Client: The target is a Streptomyces transposase, possibly just one domain of it: MAGTDFPDDLRAAQTRLHQATSELAALCRSLPWSVEPMPGRPGTEHPHTGVVTGGREASPGWTEDQKQAVKRLRMECTDQSIRVAAHP

The starting design is a 90-residue minibinder: EEEEEEEEEELEEIEEEVIRLANKVLKALAGRPLTESTLRSMADMFDSVLESMIKEFGLGENDVRVQLLKQLMITIFMEALLAARLREES

A model of the two together, with the target as the first chain:
């Protein structure tokens, strides 16, 4: 079985892409569910099971710094994915 | 939790469409090289297409999940292009 034949700069771009994607996911997980402030809403009770779903807690929205952090990480992910896809 | 299951189903539908689009784009290029400049233009246009697709599922830019979803789909699109190209070269 032959190993991969990727150049080092391709591997670096893939590594950076994976790191940036993980950072973006972690950041999004730490942020309020909505970018703008929103009131909470109750869930809907399923008529057959009684399970309540679909509700959301109130959201304070994002700060400008949080918006910029997401934007920067998204730009890095896009830049690295393009480098990977364009590699000869 | 039901919301999570609905999101996963919606993600799969969007992912399938993204892969289909990537294959269509590669076929239309007929072996022409994919430069970084071309791919950047595609990423910009694709961002708008993704927003329209996601809105059909009732989600908008206000939702944190949309930010991550759009970025994941761009990555999947680029990976599908690379994978298709590498198969042609093997």
């Amino acid at each position: 079985m032959a190993g991969t034949d990727f150049p080092d700069d391709l591997r670096a771009a893939q590594t950076r892409l994976h790191q940036a994607t993980s950072e973006l996911a972690a950041l999004c997980r730490s942020l309020p569910w909505s970018v703008e402030p929103m009131p909470g809403r109750p869930g809907t009770e399923h008529p057959h099971t009684g399970v309540v779903t679909g509700g959301r807690e109130a959201s304070p929205g994002w700060t400008e710094d949080q918006k910029q952090a997401v934007k920067r990480l998204r730009m890095e992910c896009t830049d690295q994915s393009i480098r990977v896809a364009a590699h000869p | 939790e039901e919301e999570e299951e609905e999101e996963e189903e919606e993600l799969e539908e969007i992912e399938e469409e993204v892969i289909r689009l990537a294959n269509k784009v590669l076929k239309a290029l007929a072996g022409r090289p994919l430069t970084e400049s071309t791919l950047r233009s595609m990423a910009d246009m694709f961002d708008s297409v993704l927003e329209s697709m996601i809105k059909e599922f009732g989600l908008g830019e206000n939702d944190v999940r949309v930010q991550l979803l759009k970025q994941l789909m761009i990555t999947i699109f680029m990976e599908a292009l690379l994978a298709a190209r590498l198969r042609e070269e093997s």

Where do they meet?

Consultant: The binder's second and third helices lie against target helices bearing L24, A25, I82, A85 and A86, with charged R74 and D79 alongside. A target loop around W33 and V35 offers backbone hydrogen bonds. All structures and binding outcomes here are computed predictions, not experimental findings.

Client: Does the E36G variant show enhanced affinity over the starting baseline?

Consultant: No, predicted affinity is greatly diminished. Binder E36, in the second helix, rests against target I82 and A86, and with glycine no reliable binding arrangement emerges. Glycine removes that side-chain packing and may also loosen the helix.

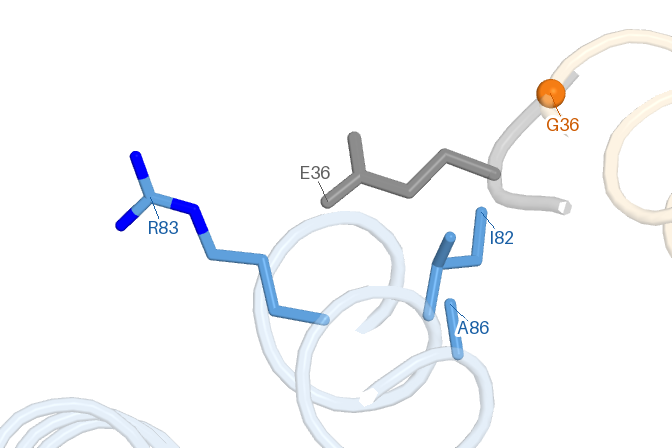
E36G overlaid on the earlier pose near target I82, R83 and A86, with the old side chain gray, the new orange and target residues blue. Only one of the repeated predictions is pictured each time, with dashes for its possible hydrogen bonds; the description keeps to bonds found in a majority of the models.

Client: What is the expected binding outcome of E2L/E3K/L68N?

Consultant: Probably much diminished binding, with no dependable docking. In the baseline, binder E2 hydrogen-bonds to target T53, binder E3 grazes the target, and binder L68 covers target L24 and A25. Polar asparagine plausibly suits that greasy patch poorly, though its effect is not isolated.

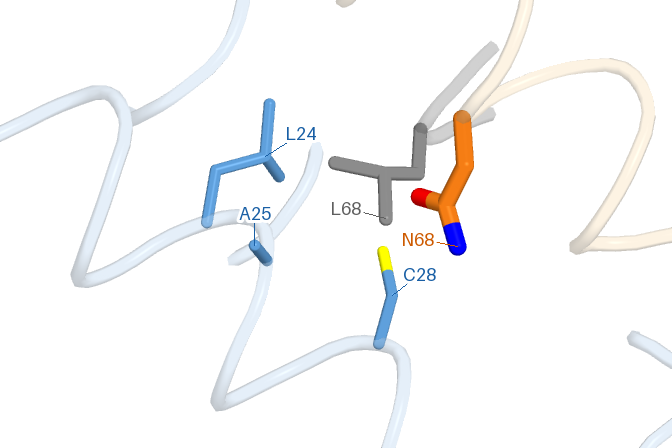
L68N beside target L24, A25 and C28.

Client: Might you tell me if E36H/L39I/L68F makes this a weaker binder?

Consultant: Yes, far weaker in prediction, and its placement becomes uncertain. Binder E36 and L39 normally share target I82 and A86, while binder L68 meets target L24 and A25. Isoleucine and phenylalanine remain hydrophobic, so shape may matter, but histidine could equally be responsible.

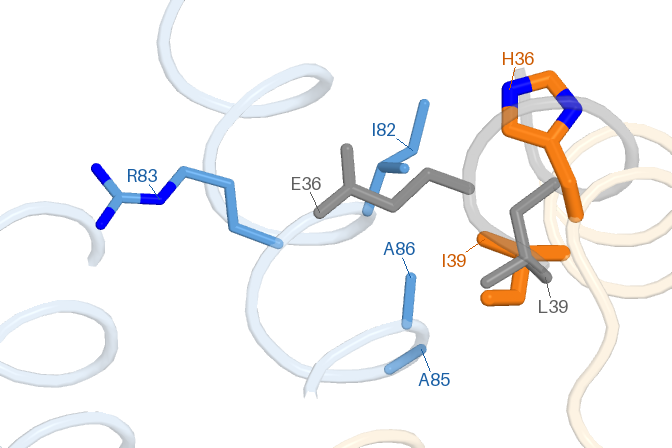
L39I and E36H beside target I82, R83, A85 and A86.

Client: Would E36S be preferred over the baseline for engaging the target?

Consultant: No, the baseline is predicted to bind far better. Serine, like glycine, yields no trustworthy complex. Both probably lack the reach of glutamate, whose carbon stem can lie against target I82 and A86, and both favor helices less.

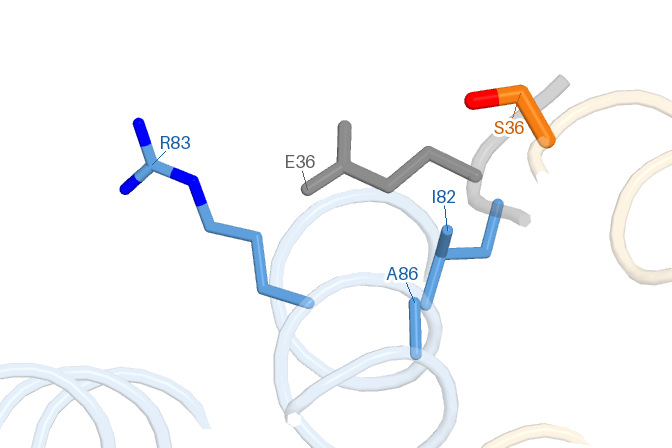
E36S overlaid on the earlier pose near target I82, R83 and A86.

Client: I'm thinking about E4P/D63N/M78L. Worth it?

Consultant: Probably, yes. A gain in binding is predicted, and this becomes the baseline. Binder loop position 4 has no lasting target contact, and 63 only brushes target W33 and R56, before and after. In the third helix, L78 keeps methionine's contact with target S81 but drops I82 and A85.

Elsewhere, binder Q67 and L68 gain packing against target W62 and C28 respectively, binder E61 replaces D47 in pairing with target R74, and binder R65 no longer sits near the like-charged target R56. The interface may settle better overall, but no single edit can take the credit.

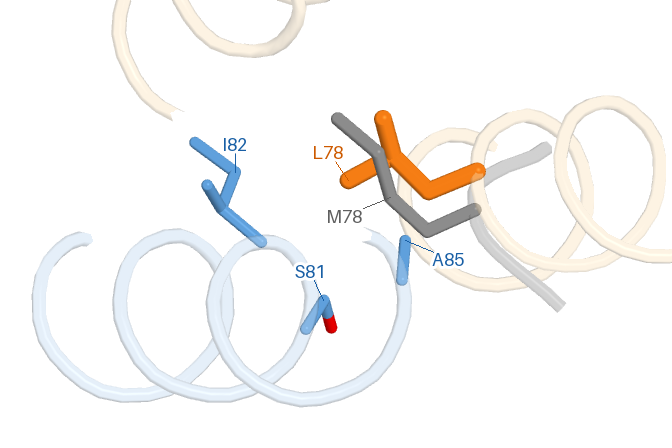
M78L beside target S81, I82 and A85.

Client: Does E36S/Q67Y/K70W show enhanced affinity over this new baseline?

Consultant: No, modelled affinity is sharply diminished, with no convincing pose. Binder Q67 normally touches target W62 and hydrogen-bonds to target R74, which binder K70 also approaches. Two aromatic rings might crowd this spot, but E36S is already damaging alone.

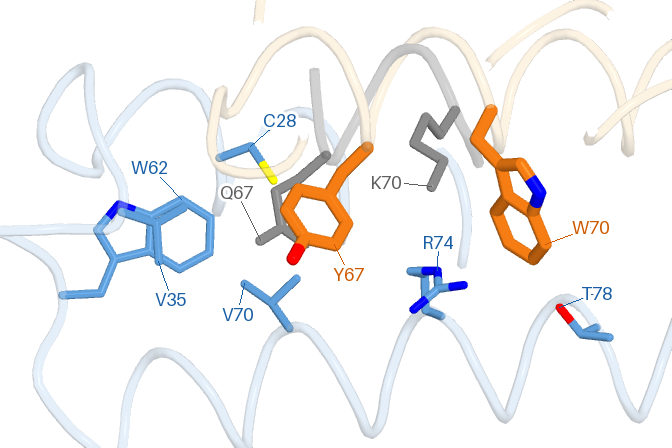
Q67Y and K70W near target C28, W62, R74 and T78.

Client: What is the expected binding outcome of R40N?

Consultant: Probably much diminished binding. From the second helix, binder R40 forms a salt bridge with target D79 and leans on target I82. Short, neutral asparagine likely does neither job, and the variant cannot be placed reliably.

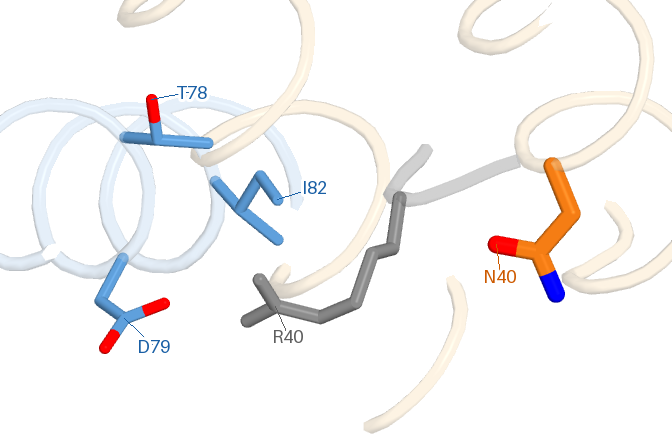
R40N overlaid on the earlier pose near target T78, D79 and I82.

Client: I was wondering whether E36W/K70D/Q71W weakens the binder.

Consultant: Yes, it is predicted to be far weaker, without a dependable pose. Binder Q71 ordinarily nestles among target L24, R74 and C77, hydrogen-bonding to target R74 and T78. Tryptophan probably cannot reproduce that fit. However, binder E36 against target I82 and binder K70 near target R74 change too, so the cause is unresolved.

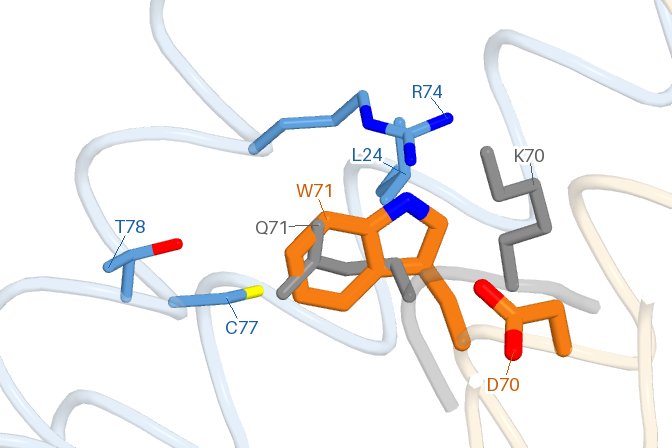
Q71W and K70D beside target L24, R74, C77 and T78.

Client: Would R40K/N62F/L78F be preferred over the baseline?

Consultant: No, the baseline is expected to bind much better. Binder K40 still touches target I82 but loses the D79 salt bridge, despite staying positive. In the binder's loop, F62 keeps the backbone pairing with target V35 and lies against target V35 and E36, but lacks asparagine's side-chain hydrogen bonds to their backbone. Binder F78 adds contact with target I82, while packing on target W62 and C28 disappears elsewhere. The added hydrophobic contact apparently cannot repay these losses.

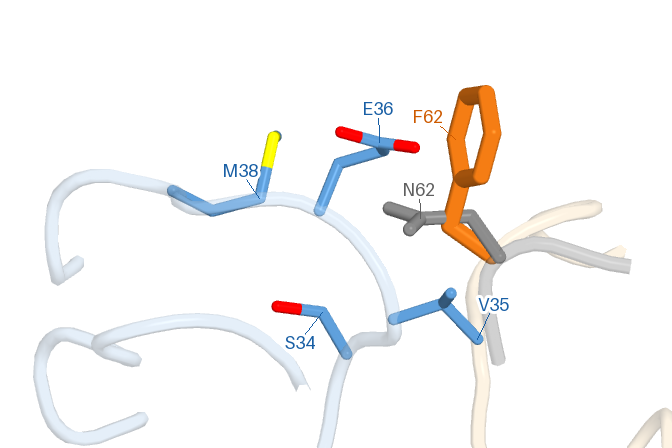
N62F beside target S34, V35, E36 and M38.

Client: I'm considering K70E. Worth it?

Consultant: Not for binding; no change is expected, so the baseline stays. Glutamate turns a like-charge encounter with target R74 into a salt bridge, and binder L78 gains contact with target I82. Binder Q71 meanwhile loses its hydrogen bond to target R74's backbone, which may offset the benefit.

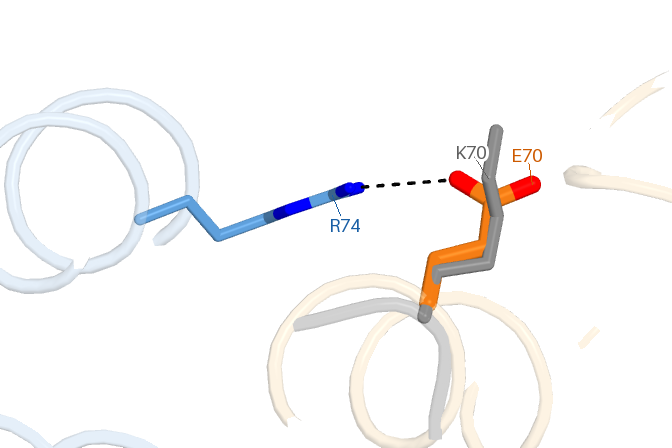
K70E beside target R74.

Client: Does L39G/K70E/R85K show enhanced affinity?

Consultant: No, computed affinity is greatly diminished. Binder L39 covers target I82, A85 and A86, whereas glycine scarcely reaches I82. The binder shifts, losing its E36 contact with target I82 and its N62 backbone pairing with target V35. K70E is neutral alone and binder position 85 makes only glancing contact either way, so the missing leucine is the likeliest cause.

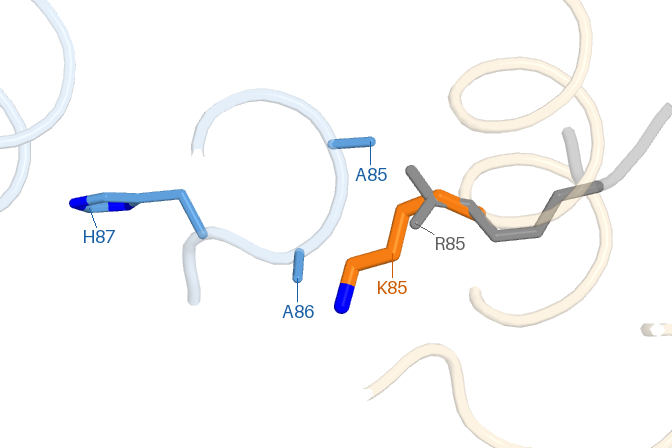
R85K near target A85, A86 and H87, with the old binder overlaid on the new pose.

Client: What is the expected binding outcome of V18M?

Consultant: Probably improved binding, and the edit joins the baseline. Neither residue at this first-helix position makes sustained target contact. Target R74 switches its salt bridge from binder E61 back to D47 and loses its backbone hydrogen bond with binder Q71. These contacts do not explain the gain.

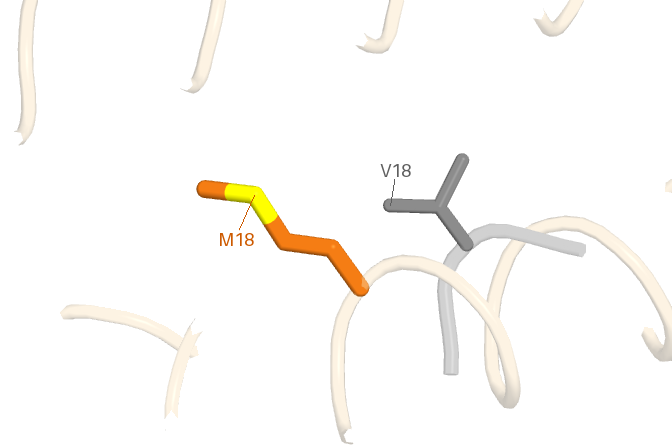
V18M with the old binder overlaid on the new pose and no target residue close enough to draw.

Client: Could you tell me if E2L makes the binder weaker?

Consultant: Not weaker, just about equivalent in prediction, so it is not kept. Binder E2 now has no stable target contact, and leucine merely skims target R41. Binder E3 and R85 gain hydrogen bonds to the target backbone without evident benefit.

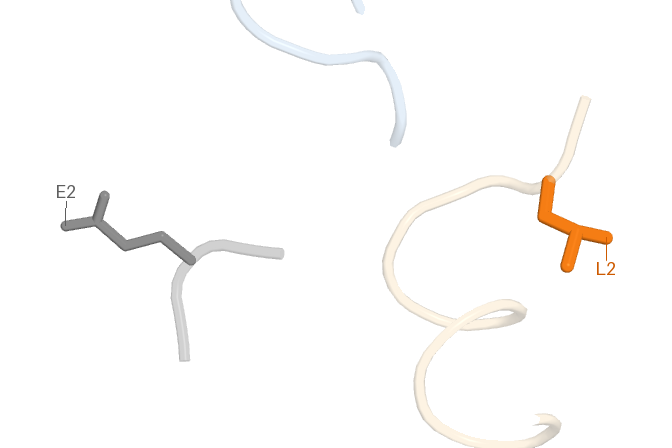
E2L with the old binder overlaid on the new pose and no target residue within drawing range.

Client: Would L39M/Q67W/L68M be preferred over the baseline?

Consultant: No, predicted binding strongly favors the baseline. Binder M39 keeps leucine's partners. Binder W67 lies against target W62 and R74 but loses the hydrogen bond to R74, as does binder Q71. Binder M68 retains target C28 while giving up L24 and A25, and binder T75 leaves target L17. The damage seems to lie along the third helix, though no edit is isolated.

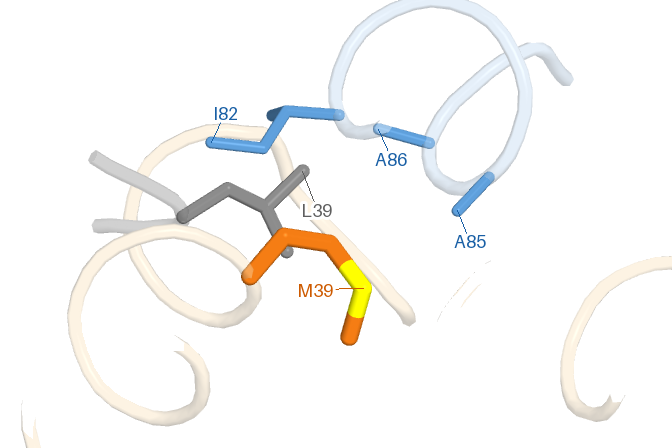
L39M beside target I82, A85 and A86.

Client: How about E2L/A43V/K70E? Worth it?

Consultant: Not for binding; little change is expected, and the baseline stands. Binder A43 hardly reaches target T78, whereas valine rests on target I82. Binder L2 makes a backbone hydrogen bond to target R41, and binder E70 pairs with target R74. Losing binder D47's salt bridge and binder L82's contact with target A85 may cancel those gains.

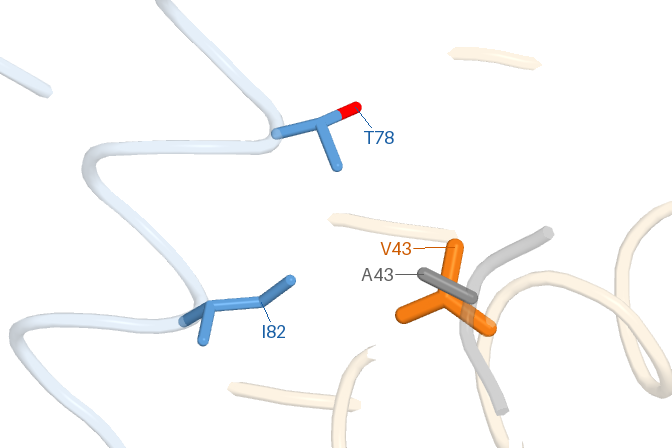
A43V beside target T78 and I82.

Client: Does E36P/L68M/Q71R show enhanced affinity?

Consultant: No, predicted affinity falls steeply, and no credible complex forms. Proline may distort the binder helix facing target I82, methionine replaces leucine's fit against target L24, A25 and C28, and arginine brings positive charge where glutamine hydrogen-bonds to target R74 and T78. Any could contribute.

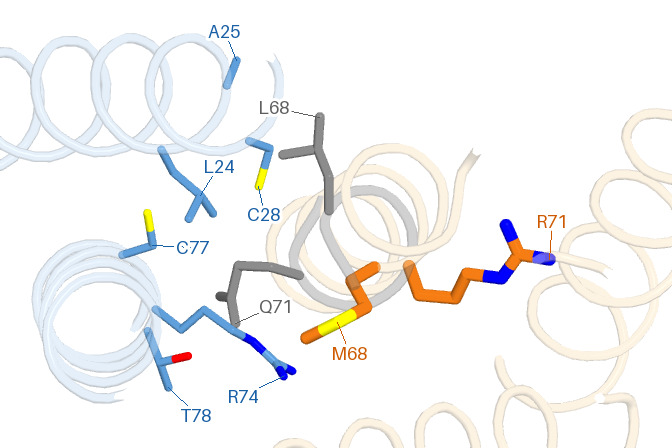
Q71R and L68M overlaid on the earlier pose near target L24, C28, R74 and T78.

Client: What is the expected binding outcome of T75W?

Consultant: Probably much diminished binding. Binder T75, in the third helix, tucks against target L17, and with tryptophan the docking becomes unreliable. The space likely cannot hold so large a ring.

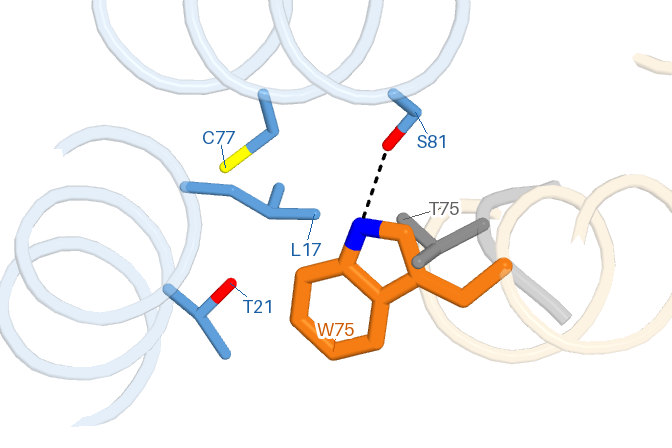
T75W beside target L17, T21, C77 and S81.

Client: Which design is best overall?

Consultant: The one carrying E4P/V18M/D63N/M78L, predicted to bind far better than the start and with a confidently modelled interface: EEEPEEEEEELEEIEEEMIRLANKVLKALAGRPLTESTLRSMADMFDSVLESMIKEFGLGENNVRVQLLKQLMITIFLEALLAARLREES

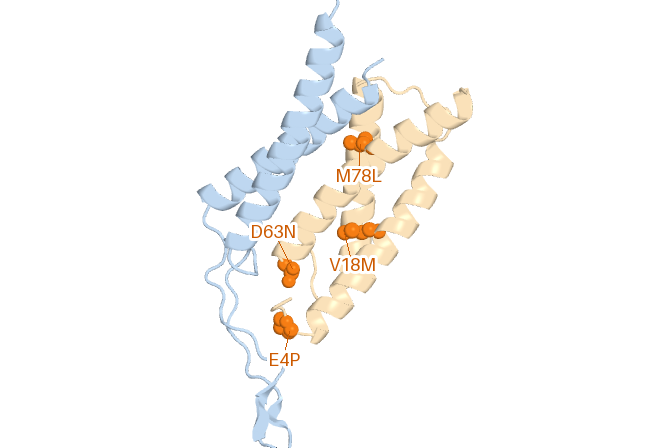
The final complex, with the target pale blue, the binder pale orange and side chains that differ from the start as orange spheres.

Client: So what does this target want from a binder?

Consultant: Around target I82, the predictions favor the long stem of binder E36, a sizeable hydrophobic residue such as L39, and R40, which also reaches target D79. Along the target's W33 and V35 loop, they favor hydrogen bonds from binder N62's amide and the backbones of binder N62 and V64. In the binder's third helix, they favor hydrogen-bonding glutamines at 67 and 71, leucine at 68 and a compact residue at 75, although the evidence for 39, 62, 67, 68 and 71 comes from combined edits, and 64 is never varied.

They also favor keeping M18 and the E4P/D63N/M78L set. They disfavor shortening binder positions 36, 39 or 40 and crowding the interface with aromatic rings, and an extra salt bridge to target R74 brings no predicted gain.